# Substitutions in a minibinder against a bacterial CPCC domain protein

A tryptophan sits in a loop toward the C-terminal end of the target, a bacterial cysteine-rich CPCC domain-containing protein. A 63-residue minibinder with two helices lay across this loop and neighboring strands and loops.

Target sequence: MNEPHPCPCCGYLQFSEPPGSYDICPICFWEDDGLQLEFATTLEGGANHITLLEAQRNYRRFGACVESMRASVRAATSDDARDPTWRPIDPEQDSFADWDEDARERAPAGADRYYWRPTFWRRAR

Starting binder: MKKLTIEEQKLLLIEEFEKRQAKYYERLKENGLSEKERQQIIDMIKSYAEDMAKAIERLERRQ

Modelled complex:
Amino acid sequence: MNEPHPCPCCGYLQFSEPPGSYDICPICFWEDDGLQLEFATTLEGGANHITLLEAQRNYRRFGACVESMRASVRAATSDDARDPTWRPIDPEQDSFADWDEDARERAPAGADRYYWRPTFWRRAR
Amino acid sequence: MKKLTIEEQKLLLIEEFEKRQAKYYERLKENGLSEKERQQIIDMIKSYAEDMAKAIERLERRQ
């Protein structure tokens, strides 16, 4: 019952709660803002300055969600468990609500909020 | 399909802001914080307040 949850920025199982914990990932420095996961390509200025999409790109480039935090994170090792299905956002395939267009559904209670899973609530059938 | 109005978006941002800030203010009450740790928490509280103000302003411009 104490299964850790993935950080959506780096995929490592670093969070103690489902999305919205406001835990800070020690590997990439992403803060767990559930609204920024839901509006992952458009919502900036939540707990994190940038969108999740940009944070993932930064992590791939220099190992942290923002450059100023490179010295504050630790590199992942083979001892760090990762969600084996996690992948970065693919803007061509992944569907997110658009914060800037004002006309989007919210994730219902109990929905799978992780975009990379086949059970993701916005996954097309 | 339910769509969010500008007012609903503002309420969502404010609700998340209040939840996050409450967590950080409780951290400030903990015994044993170093001065450096205390200042870091204060800086994070201020940073999110600044970002939230900008997010609200952007929503108001879209009306």

All structures and changes in binding described here were computed, and none was checked by experiment. Each design was made from, and compared with, the best one so far, called the parent. Substitutions always refer to the binder.

## Design 1: L12Q

With L12Q, affinity was predicted to fall sharply. In the first helix, L12 had rested against target W99 and R106, whereas the variant could not be placed reliably. A polar amide is probably a poor replacement for leucine beside an indole ring.

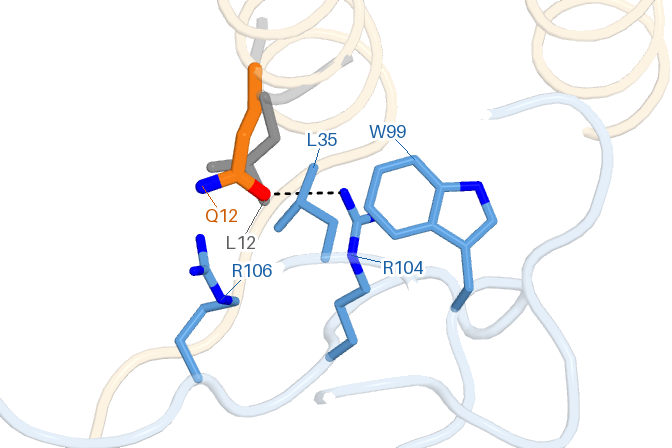
L12Q near target L35, W99, R104 and R106, with the old side chain gray, the new one orange and target residues blue. In every panel, a dashed line is a polar contact in that particular model; the text counts only contacts that most of the models share.

## Design 2: Q9E

The Q9E change badly hurt predicted binding. Q9, in the first helix, had touched target W99 and hydrogen-bonded to its backbone; with glutamate, no dependable complex emerged. Glutamate has a similar shape but adds charge and cannot donate a hydrogen bond, either of which could explain the loss.

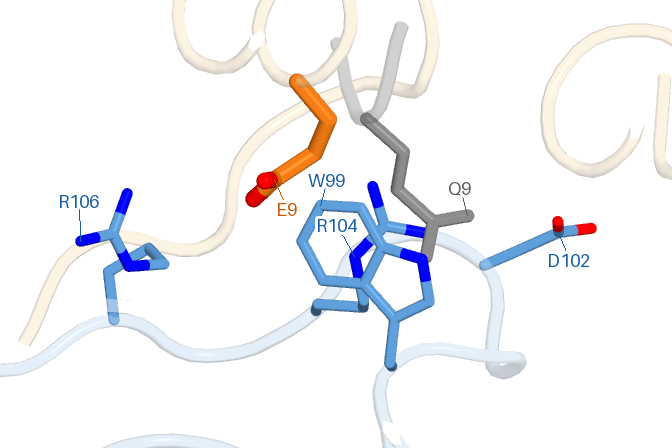
Q9E with target W99, D102, R104 and R106.

## Design 3: L12G

Introducing L12G greatly decreased the computed affinity and left the binder's position uncertain. Glycine removes the side chain that met target W99 and R106, and also tends to destabilize helices. Both replacements suggested a need for nonpolar bulk here.

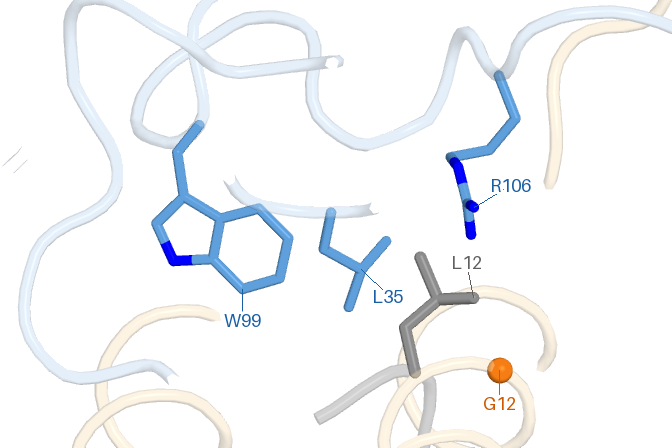
L12G with target L35, W99 and R106.

## Design 4: R20I and Q63R

The prediction for R20I with Q63R was a large loss, with no trustworthy arrangement of the chains. R20, in the first helix, had lain against target Y22 and formed a salt bridge to target E31, while terminal Q63 had no lasting contact. Losing that bridge was a plausible cause, but the substitutions were not separated.

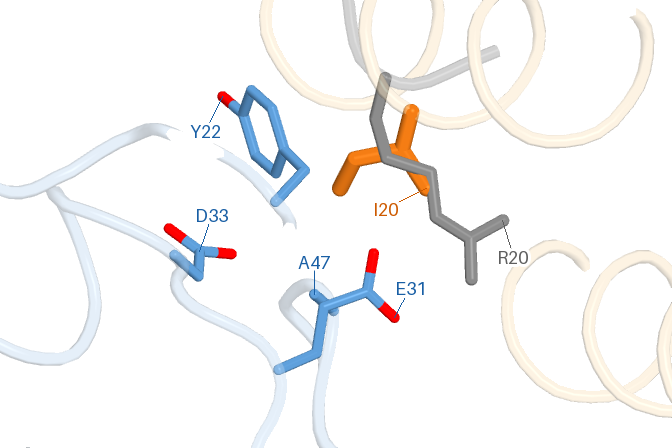
R20I with target Y22, E31, D33 and A47.

## Design 5: K23Y

For the K23Y variant, modelled binding deteriorated severely. K23, further along the first helix, had hydrogen-bonded to the backbone of target S21 and paired with target D23. The variant found no reliable placement, perhaps because tyrosine lacks the positive charge suited to this acidic patch.

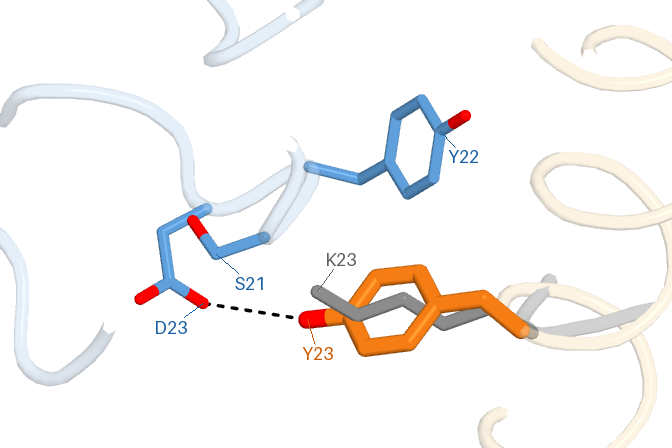
K23Y with target S21, Y22 and D23.

## Design 6: M1R and Q9E

When the binder carried M1R and Q9E, its expected affinity fell. Unlike the unengaged M1, R1 formed a salt bridge with target E105, though it also approached the like-charged R122. E9 exchanged target W99 for R104, while binder L12 lost W99 and binder R20 lost its bridge to E31. Compared with Q9E alone, M1R appeared to soften the damage.

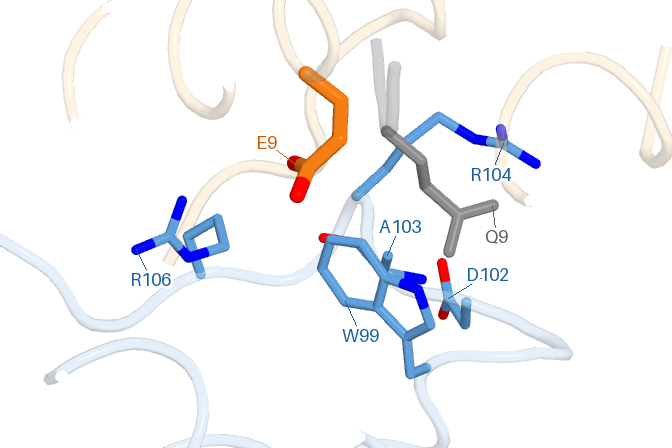
Q9E with target W99, D102, A103, R104 and R106.

## Design 7: E16D

The E16D change helped predicted binding, and this design became the parent. Like the glutamate, D16 in the first helix hydrogen-bonded to target Y22 through side chain and backbone, touched target L35 and sat near the like-charged target D33. The shorter side chain may fit better, but the unchanged contacts did not explain the gain.

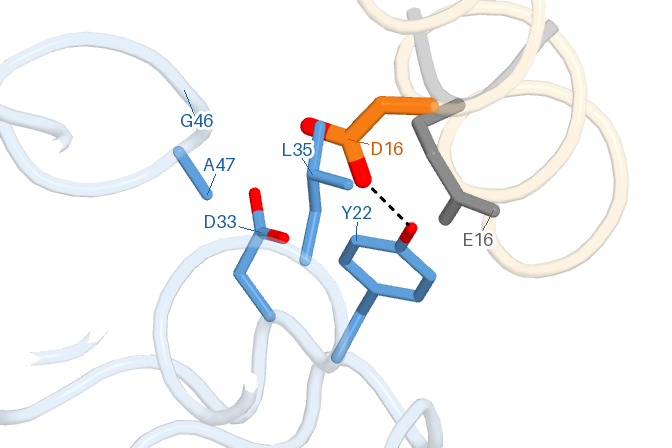
E16D with target Y22, D33, L35, G46 and A47.

## Design 8: M1S

Introducing M1S increased the computed affinity, and it was carried forward alongside E16D. In the parent, M1 leaned on target D102, whereas S1 only grazed target R104. A small polar residue may suit this charged loop better, though so light a contact offered little explanation.

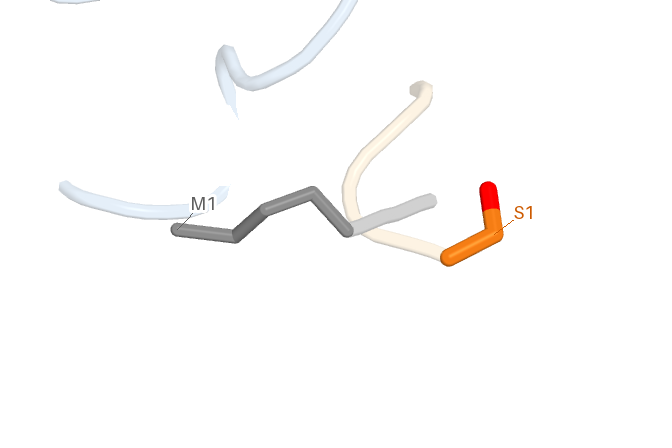
M1S, with the old binder laid onto the new pose and no target residue close enough to draw.

## Design 9: K2R and L12G

The computed verdict on K2R with L12G was a large loss, and the complex became uncertain. K2, in the N-terminal tail, had only brushed target E101 through E105, while L12 had met target W99 and R106. L12G had already been damaging alone, so this said little about K2R.

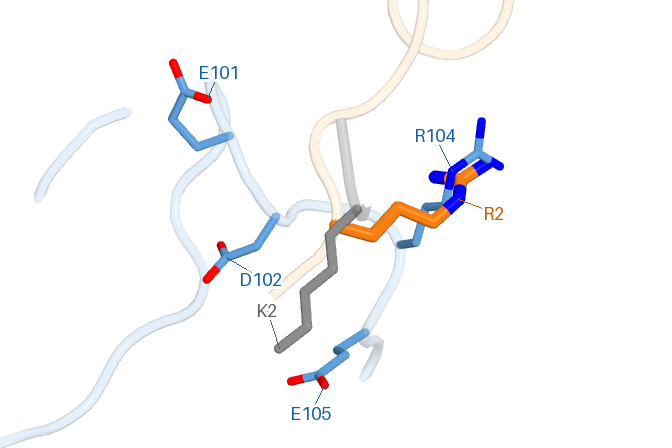
K2R, laid onto the parent's pose, with target E101, D102, R104 and E105.

## Design 10: R20I

For the R20I variant, predicted binding deteriorated. Isoleucine kept contact with target Y22 and reached target A47, but could not form the salt bridge to target E31. Other ion pairs also shifted, with binder K23 trading target E17 for D23. Nonpolar contact alone apparently could not replace arginine's interactions.

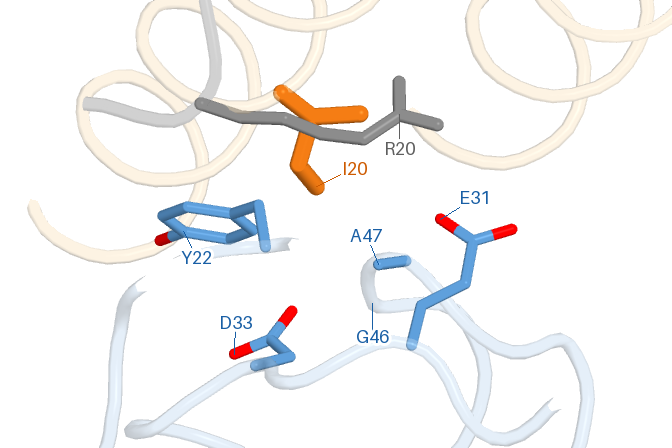
R20I with target Y22, E31, D33, G46 and A47.

## Design 11: K23E

With K23E, affinity was expected to drop steeply. In this parent, K23 paired with target E17, and reversing its charge left no convincing complex. Together with K23Y, this suggested that the acidic patch favors a positive partner.

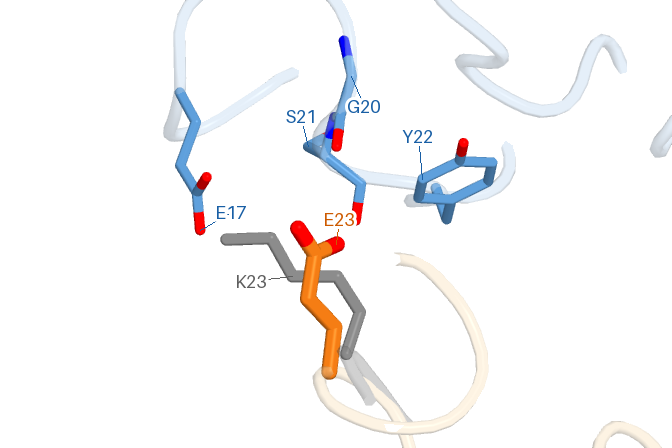
K23E, laid onto the parent's pose, with target E17, G20, S21 and Y22.

## Design 12: Q9V

The Q9V change greatly hurt modelled binding. Valine touched target W99 and R104 but lost the hydrogen bond to the W99 backbone, and binder D16 lost its packing against target Y22. Neither valine nor glutamate has a side-chain donor, which pointed to glutamine's amide as the important feature.

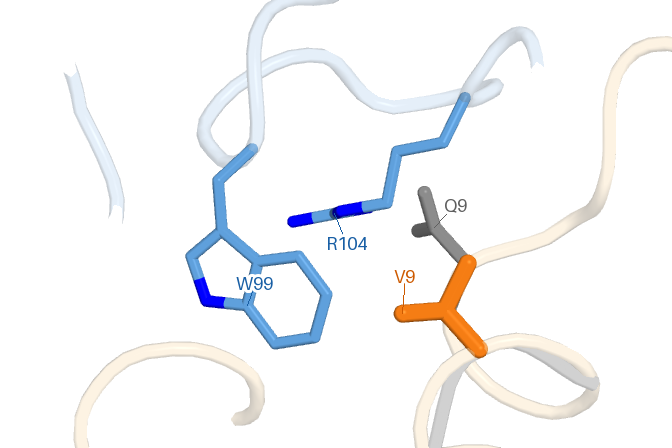
Q9V, with the old binder laid onto the new pose, near target W99 and R104.

## Design 13: R20Y

Introducing R20Y left predicted affinity about unchanged, and the parent was retained. Tyrosine gave up the salt bridge but lay against target Y22, E31 and A47 and hydrogen-bonded to the backbone of target D32 and D33. These bonds, unavailable to isoleucine, may have offset this loss and those of the bridges from binder K23 and R27.

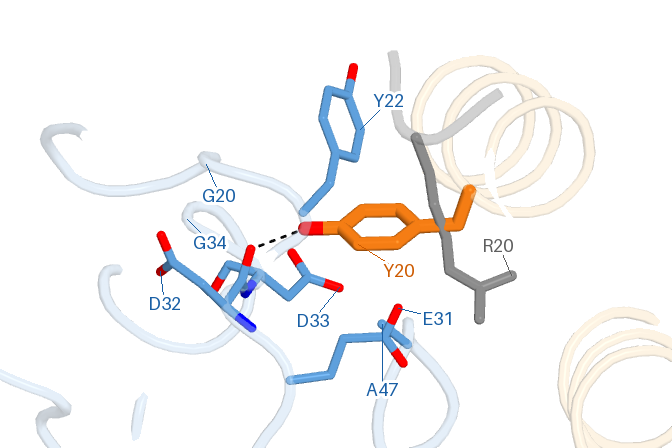
R20Y with target Y22, E31, D32, D33 and A47.

## Design 14: L13K

The prediction for L13K was a large loss. L13, in the first helix, had pressed against target W99, but the lysine variant could not be positioned with confidence. Placing a charge in this nonpolar contact was probably costly.

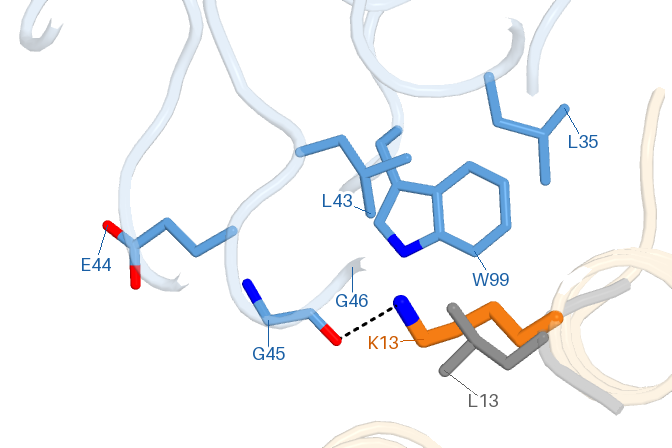
L13K with target L35, L43, G45 and W99.

## Design 15: L13V

For the L13V variant, computed binding deteriorated sharply, again without a dependable complex. Valine is nonpolar but shorter and less favorable in helices. With L13K, this implied that the contact with target W99 depends on leucine's shape as well as its hydrophobicity.

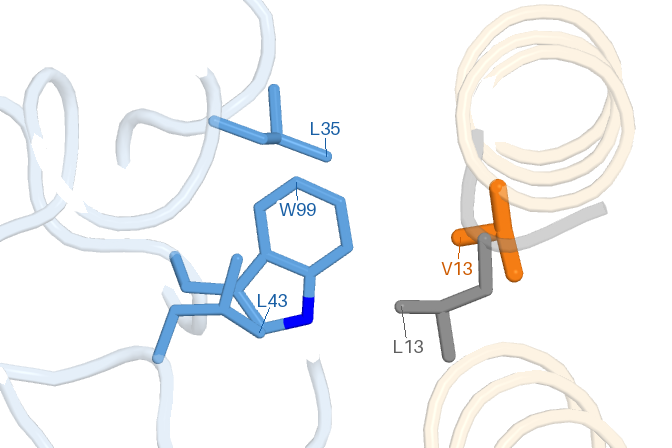
L13V with target L35, L43 and W99.

## Design 16: A55M and R62E

When the binder carried A55M and R62E, both in the second helix, its predicted affinity rose, and this design became the parent. M55 reached target G45, whereas alanine had made no lasting contact. E62 lost arginine's salt bridge to target D100 and gained no steady partner. Methionine may cover backbone left accessible by glycine, but neither substitution could be credited alone.

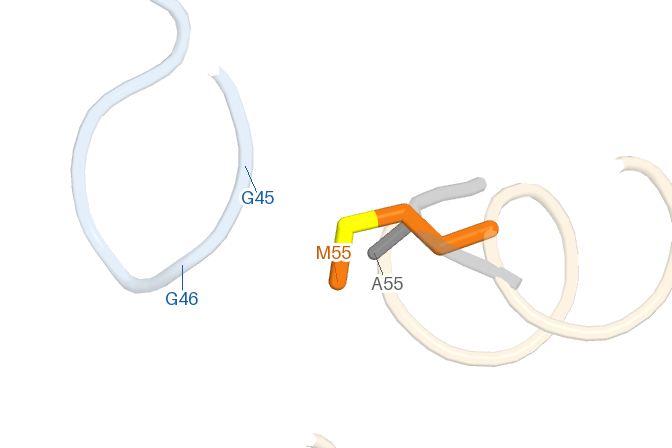
A55M with target G45 and G46.

## Design 17: L4M and Y24L

The paired L4M and Y24L changes hurt predicted binding. In the tail, M4 kept target A103 but exchanged R104 for W99. In the first helix, L24 lost tyrosine's hydrogen bond and packing with target E31. Binder M44 and Y48 also lost contact with target I24 and G46, respectively. The missing hydroxyl was a plausible cause, though the two effects were not separated.

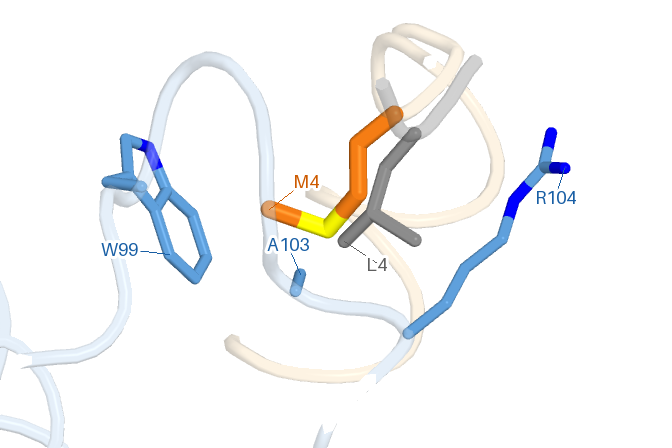
L4M with target W99, A103 and R104.

## What the target favors

The best design overall was design 16, which carried M1S, E16D, A55M and R62E. Its modelled interface was confident, and it was predicted to bind far better than the starting binder.

Final binder: SKKLTIEEQKLLLIEDFEKRQAKYYERLKENGLSEKERQQIIDMIKSYAEDMAKMIERLEREQ

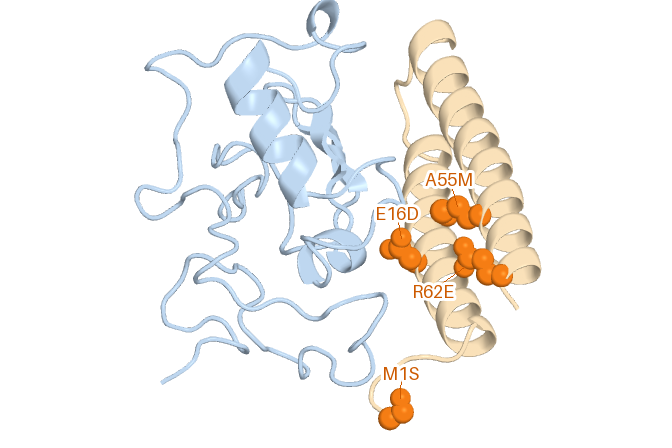
The final complex, with the target pale blue, the binder pale orange and side chains that differ from the start as orange spheres.

Around target W99, the predictions favor a hydrogen-bonding glutamine at binder position 9 and leucines at 12 and 13. Near target Y22, they favor aspartate over glutamate at 16, and at 20 a long side chain capable of polar bonds, either arginine or tyrosine. Position 23 appears to need a positive charge facing target E17 and D23. Tyrosine at 24 seems worth keeping for its bond to target E31, although it was never changed alone.

At the edges, the predictions favor serine at 1 and the combination of methionine at 55 with glutamate at 62. Binder M44, Y48 and D51 met target I24, G46–A47 and H49, respectively, but were not varied. The predictions argue against losing the amide at 9, putting smaller or polar residues at 12 or 13, using a purely nonpolar residue at 20, and removing or reversing the charge at 23.